The target is an HPt domain-containing protein from Nitrospirota.

Target sequence: MSSAKEEFIAEASDLLEESGRLILEIQDAFQTGPNPDSVNALFRSIHTLKGLSGLFGQQGISDLSHALESLLDGIRLGKIDVSDEVVRFLFNNIDILRSLVEELSKDKDKEQDVTGHLNNIEVFRNSLSGKTKGPELKGVIDESILMVLSEYEEHRLKTLHSTSYCTTQHFAR

Starting binder, an 81-residue minibinder: SRRDDRRVFRIMISRLKEIKENGGKEAEEARKRFKDFLKDFFDLYGDEEEYKEYLEELDNFFESGASEEAYESFVELLKSL

Here is the predicted structure of the unmutated complex.
């Protein structure tokens, strides 16, 4: 194995440790609301992990990081409110990524199936979009635009078979 | 931090060199991935001139066949990061 791949694994581990710390920062900012600097730093860490993992052929980690990046982008743009539910979900997925990186450090050739995790993120995102959009949006928007949004949301909703109970238990760690 | 960014970029450039030296069709996909990463990275800072500088170095790197001179030039650019 190349020393570059070993450096990637070490860097991925460091990025995920920093991500956990940033999520704690976001949670602790209760009185002042979410700190945009912490959210931007978390987004940047996950974006970097996506880029590194993609170059090293770690498609599972890259795909999962991409899905998390999309959720974080919604938070950055003010489309998703930061809540205890969102914080717990973020911690859970950081823990999943940590586990994938640990598996890779033990067996650098291990194939990693993230389909269930991607589905959980899509389900979670759809549950949040339903809260912020409201039913009236569909009745006001042009039908062609609604069809595009509907196909995107319909795909996300079809993956919303509600098995994704992610508790706060992983957060305490 | 700029030190953390420099380390990440160096790891990425080292990986690009490995892919290019091994040859094959994956080199163009890796080039595109790195271009996309550079664009997104510098969009976060809003510095189009830095992005162009890195893009020119990446182009030189690939056009030179990942020569040692182009690799060292790219790594030298990282010191300005």
């Amino acid at each position: 194995m190349s020393s570059a791949k070993e450096e990637f694994i070490a860097e991925a581990s460091d990025l995920l440790e920093e991500s956990g710390r940033l999520i704690l920062e976001i949670q602790d900012a209760f009185q002042t609301g979410p700190n945009p600097d912490s959210v931007n730093a978390l987004f940047r860490s996950i974006h970097t992990l996506k880029g590194l993992s993609g170059l090293f052929g770690q498609q599972g980690i890259s795909d999962l990081s991409h899905a998390l990046e999309s959720l974080l982008d919604g938070i950055r743009l003010g489309k998703i409110d930061v809540s205890d539910e969102v914080v717990r979900f973020l911690f859970n997925n950081i823990d999943i990524l940590r586990s994938l990186v640990e598996e890779l450090s033990k067996d650098k050739d291990k194939e990693q199936d993230v389909t269930g995790h991607l589905n959980n993120i899509e389900v979670f995102r759809n549950s949040l979009s339903g809260k912020t959009k409201g039913p009236e949006l569909k009745g006001v928007i042009d039908e062609s635009i609604l069809m595009v949004l509907s196909e995107y949301e319909e795909h996300r909703l079809k993956t919303l078979h509600s098995t994704s109970y992610c508790t706060t238990q992983h957060f305490a760690r | 931090s700029r030190r953390d960014d420099r380390r990440v970029f160096r790891i990425m450039i080292s990986r690009l060199k490995e892919i290019k030296e091994n040859g094959g069709k994956e080199a163009e996909e890796a080039r595109k991935r790195f271009k996309d990463f550079l664009k997104d990275f510098f969009d976060l800072y809003g510095d189009e001139e830095e992005y162009k500088e890195y893009l020119e170095e990446l182009d030189n790197f690939f056009e030179s066949g990942a020569s040692e001179e182009a690799y060292e030039s790219f790594v030298e650019l990282l010191k300005s990061l």

All structures and outcomes here are computed, and none has been checked by experiment.

The binder's first helix lays V8, I11 and M12 across a largely nonpolar target patch formed by F8, T48, G51, L52, L55 and F56. Binder R7 and R10 form salt bridges with target E11 and E7, and binder R15 hydrogen-bonds to the backbone of target L55. From the second helix, R33 meets target G54 and L55, while F37 and D40 rest against target H47. Every swap is made in the binder, on the current lead, initially this design.

## Trial 1: E18→Y

E18, in the first helix, hydrogen-bonds to target S2. The E18→Y variant shows essentially unchanged predicted binding and is set aside. Tyrosine finds no lasting partner, suggesting that the bond to S2 contributes little.

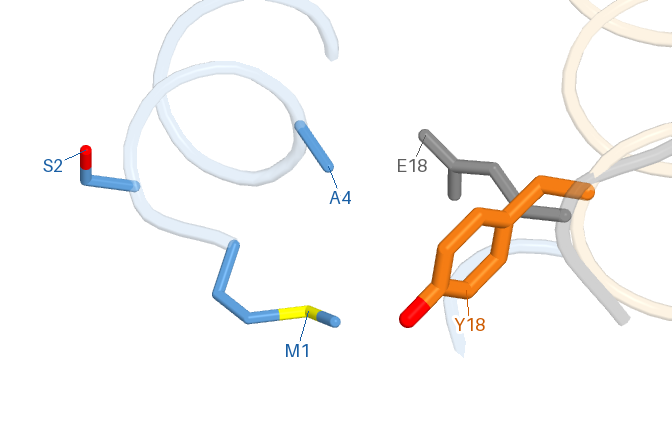
E18→Y near target M1, S2 and A4, with the old side chain gray, the new one orange and target residues blue. Each close-up shows one of several predicted models, with close polar atoms joined by dashes; the description keeps to bonds found in a majority of the models.

## Trial 2: M12→F + R15→W

M12 touches target G51, L52 and L55; R15 touches L55 and F56 besides making its backbone bond. With both swaps in place, the binder is predicted to underperform the current lead. F12 shifts to target L55 and F56, and W15 loses that bond. Binder V8 and R10 also lose contacts, so the two rings may be too bulky together.

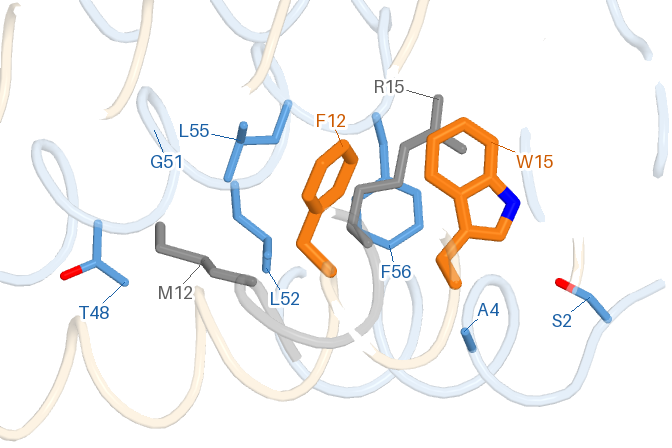
M12→F + R15→W beside target A4, G51, L52, L55 and F56.

## Trial 3: V8→I + D36→N

V8 sits against target E11, T48 and L52; D36, in the second helix, has no regular partner. These swaps make the modelled interaction neither stronger nor weaker, and neither is kept. Isoleucine reaches the same residues and N36 stays free, so the extra carbon apparently adds little.

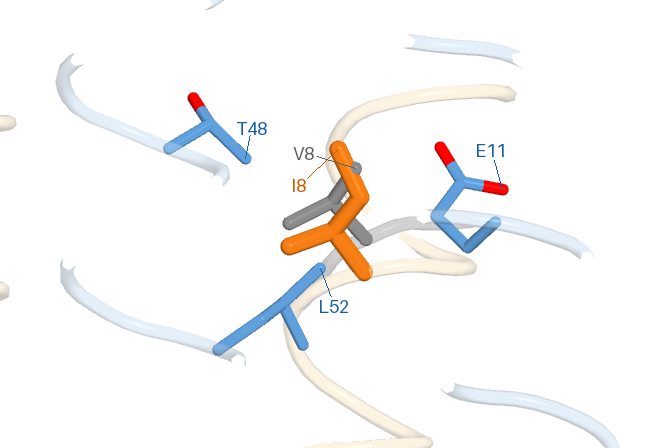
V8→I beside target E11, T48 and L52.

## Trial 4: S14→K + D40→S

S14 grazes target A4, and D40 rests on target H47. With this pair adopted, the target is expected to be held more tightly, and the variant becomes the current lead. K14 bonds to the backbone of target S2, contacts A4 and forms a salt bridge with E7, as binder R10 loses its own. S40 stays against H47. Lysine's reach and charge plausibly suit this acidic edge, though the two swaps are not separated.

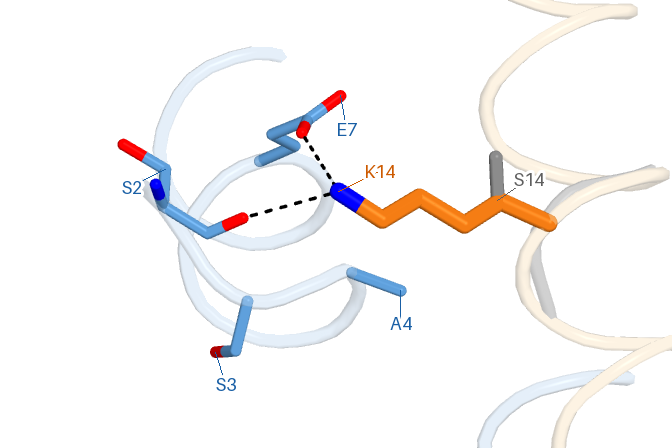
S14→K near target S2, S3, A4 and E7, with the old binder laid onto the new pose.

## Trial 5: R3→P + R7→K + R15→H

R3 has no lasting contact, R7 pairs with target E11, and R15 engages target L55 and F56. The predicted association seems to hold, and the lead stays. P3 is free, K7 pairs with target E11 and D14, and H15 preserves the backbone bond to L55. The replacements appear to do much the same jobs.

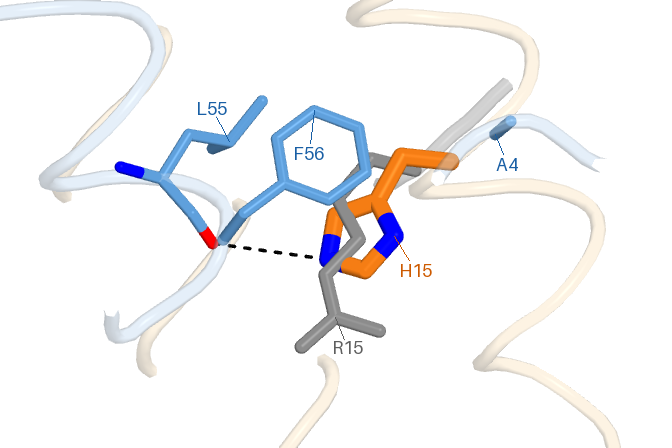
R15→H beside target A4, L55 and F56.

## Trial 6: R7→H + S40→D + Y45→F

R7 pairs with target E11, S40 touches target H47, and Y45 hydrogen-bonds to target R44. Per the model, binding moves neither up nor down, so the swaps are dropped. H7 and D40 only brush their partners, while F45 lies against target F43, R44 and H47. New salt bridges from binder D5 and R10 may offset the losses.

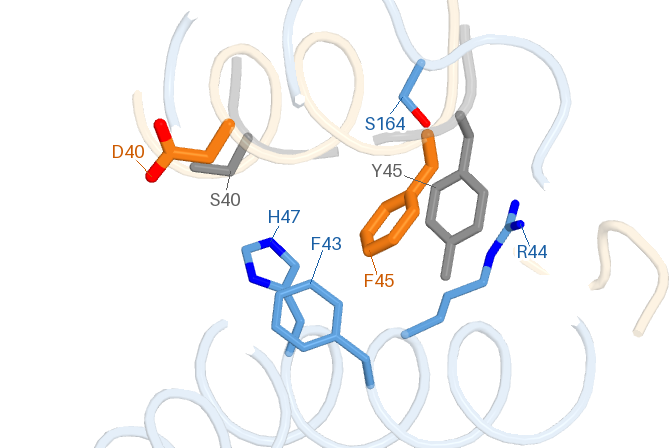
Y45→F + S40→D near target F43, R44 and H47, with the old binder laid onto the new pose.

## Trial 7: R15→N + A30→Q + L44→H

R15 bonds to target L55, A30 skims that same leucine, and L44 leans on target R44. The variant shows about the same predicted binding and is not kept. The pose shifts: N15 retains only target F56, Q30 has no partner, and H44 grazes target H47. The backbone bond from position 15 seems dispensable here.

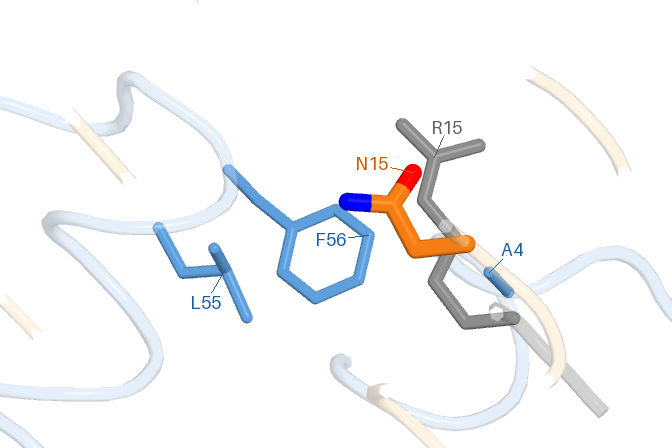
R15→N near target A4, L55 and F56.

## Trial 8: E18→Y + Y45→N

E18 now only brushes target A4, and Y45 bonds to target R44. With these swaps in place, the modelled binder appears to match the current lead, which stands. Although the pose shifts, N45 keeps the bond, suggesting that a smaller polar group can serve. Y18 again finds no partner.

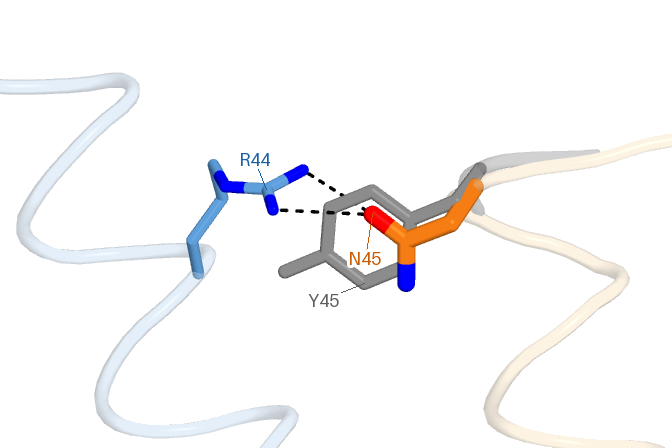
Y45→N beside target R44, with the old binder laid onto the new pose.

## Trial 9: R33→K

R33 lies only loosely against target G54 and Q59. Relative to the current lead, R33→K makes the predicted interaction stronger, and it is carried forward. K33 hydrogen-bonds to the backbone of target G54 and contacts L55; its compact amine probably reaches the carbonyl more easily than arginine's broad tip. Elsewhere, binder D5 pairs with target R44, E18 bonds to the A4 backbone, and S40 bonds to H47.

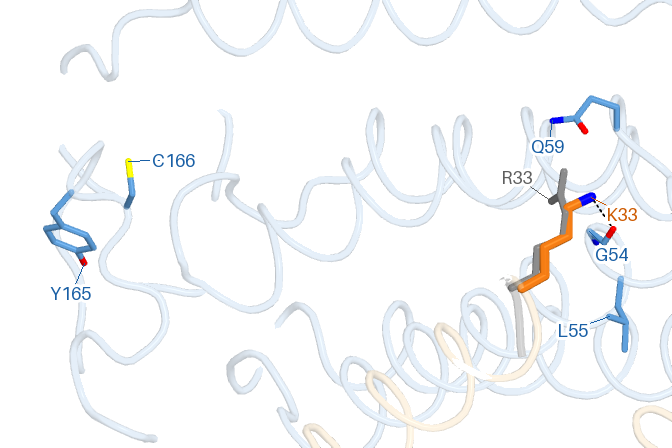
R33→K near target G54, L55 and Q59.

## Trial 10: M12→L + K14→N

M12 covers target G51, L52 and L55, while K14 engages target S2, A4 and E7. Should these swaps be adopted, the target is expected to be held much more weakly, so they are discarded. L12 loses G51, and the short, neutral N14 merely grazes E7. Losing lysine's polar links is a likely cost, but leucine may share the blame.

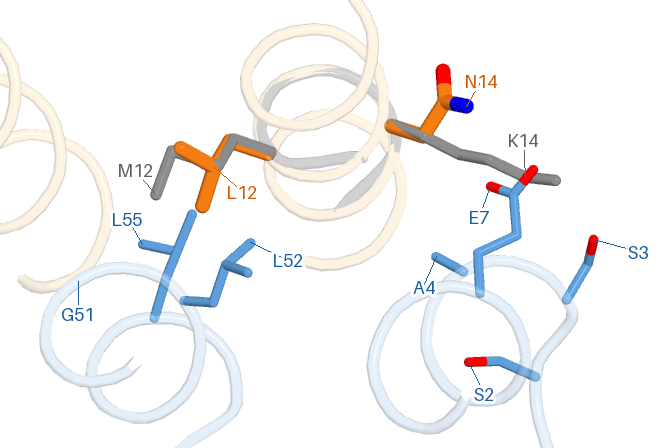
M12→L + K14→N near target S2, A4, E7, G51, L52 and L55.

## Trial 11: V75→A

V75, in the fourth helix, makes no sustained target contact. With V75→A, the predicted association deteriorates sharply, and valine stays. A75 is also clear of the target, and only binder E18's bond to target A4 disappears. The contacts do not explain so large a drop; valine may support the binder's fold.

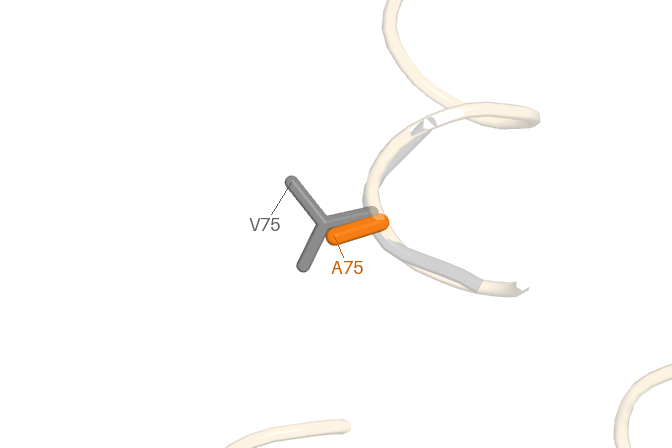
V75→A, with no target residue close enough to be drawn.

## Trial 12: V8→S + R15→Q + F41→N

V8 contacts target E11, T48 and L52, R15 engages L55 and F56, and F41 skims target R44 and H47. Per the model, binding stays about level, leaving the lead unchanged. S8 gives up T48 but hydrogen-bonds to E11, Q15 preserves arginine's contacts, and N41 brushes H47. The new bond may compensate for reduced nonpolar contact.

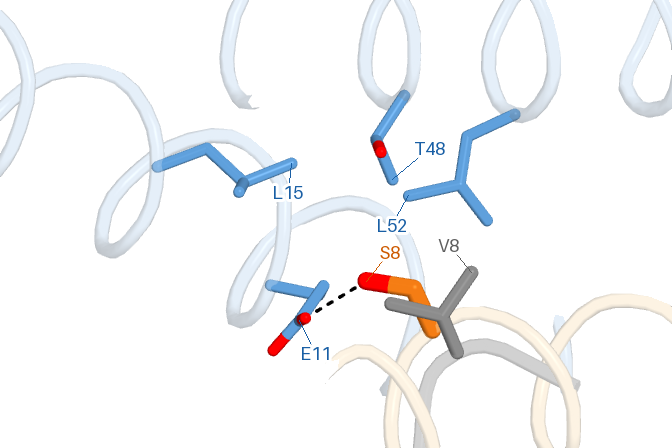
V8→S beside target E11, L15, T48 and L52.

## Trial 13: R10→Y + K14→L + F41→L

R10 and K14 both pair with target E7 in the current lead, and F41 lightly touches target R44 and H47. The variant shows far poorer predicted binding and is rejected. Y10 and L14 still touch E7, but both salt bridges and the bond to target S2 are gone; L41 has no partner. Leaving that glutamate beside uncharged side chains is a plausible cause.

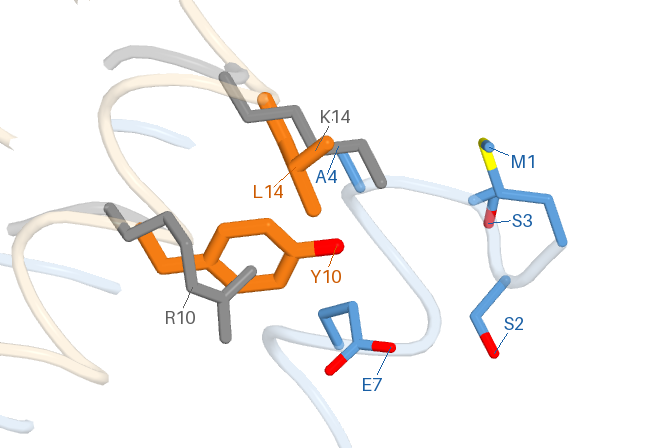
K14→L + R10→Y near target S2, A4 and E7.

## Trial 14: M12→K + E18→I

M12 occupies the patch at target G51, L52 and L55, and E18 bonds to the backbone of target A4. With these swaps in place, the binder is predicted to fall far short of the current lead, which stands. No reliable bound arrangement emerges. Since position 18 tolerates tyrosine, the likelier culprit is lysine's charge among the leucines, although neither swap is tested alone.

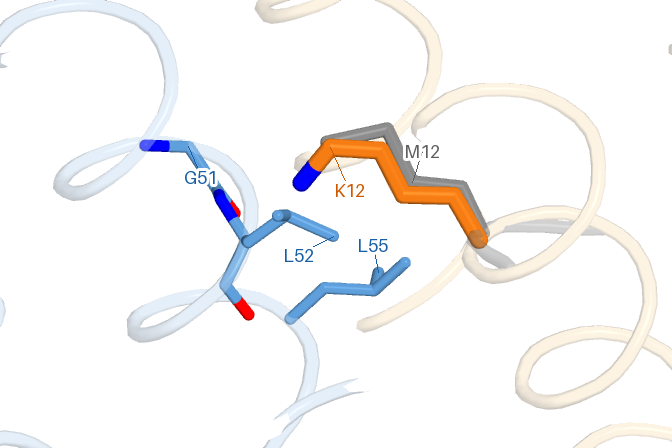
M12→K near target G51, L52 and L55, with the variant laid onto the earlier design's pose.

## Trial 15: D4→R + R15→H + N22→A

D4 and N22, both in the first helix, lack regular partners, while R15 engages target L55 and F56. These swaps make the predicted interaction stronger, and all three enter the current lead. R4 forms a salt bridge with target E11 and touches target L15, H15 keeps arginine's contacts, and A22 stays free. Reversing the charge near an acidic surface is an appealing explanation, but the gain belongs to the combination.

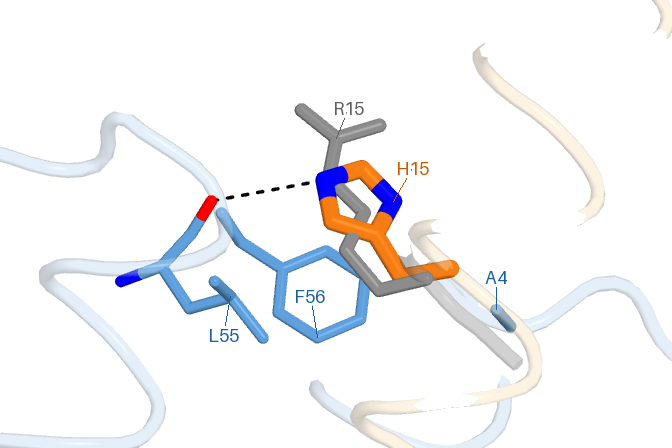
R15→H beside target A4, L55 and F56.

## Trial 16: I11→V

I11 nestles among target E7, F8, E11 and F56. With I11→V, the target is expected to be held about equally tightly, and isoleucine stays. Valine loses E11 but retains both aromatic neighbours, which is probably enough. Binder R4 trades target E11 for D14.

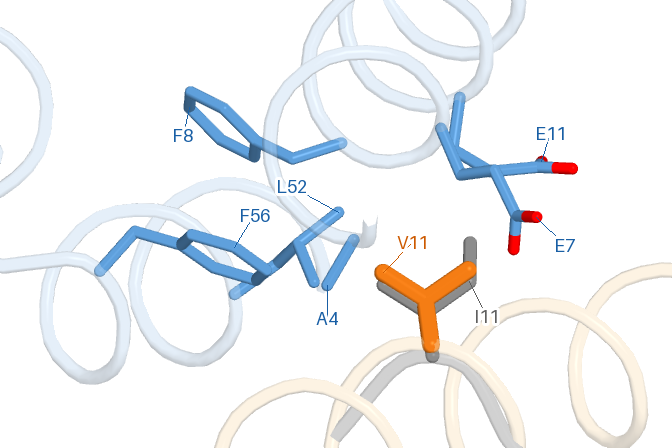
I11→V near target E7, F8, E11 and F56.

## What this target wants

The best design is that of trial 15, carrying D4→R + S14→K + R15→H + N22→A + R33→K + D40→S. It is predicted to bind far better than the start, with a confidently modelled interface.

Final sequence: SRRRDRRVFRIMIKHLKEIKEAGGKEAEEARKKFKDFLKSFFDLYGDEEEYKEYLEELDNFFESGASEEAYESFVELLKSL

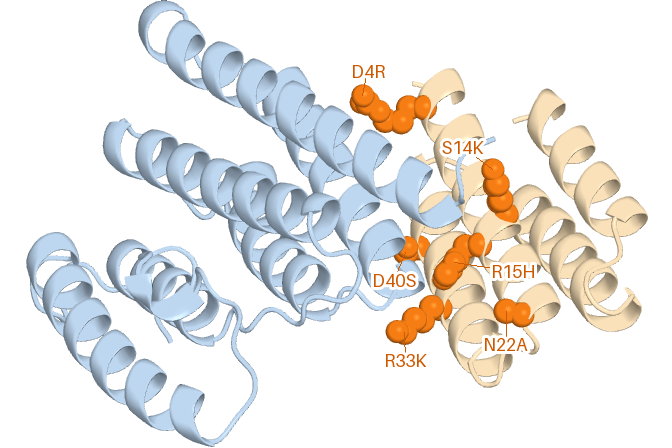
The whole final complex, with the target pale blue, the binder pale orange and side chains that differ from the start as orange spheres.

The predictions favor a nonpolar centre of moderate size: isoleucine or valine at binder position 11 against target F8 and F56, and methionine at 12 against target L52 and L55. Around it they favor positive charge, with K14 facing target E7 and R4 and R7 facing target E11. Lysine at 33, bonding to the backbone of target G54, is the one gain traced to a single swap. Binder D5 and S40 add polar links to target R44 and H47.

Binder positions 8, 18 and 45 appear tolerant, and 15 accepts several polar side chains. The predictions argue against paired aromatics at 12 and 15, and against trimming V75 to alanine. They also disfavor charge at 12 and an uncharged residue at 14, though those changes are seen only alongside other swaps.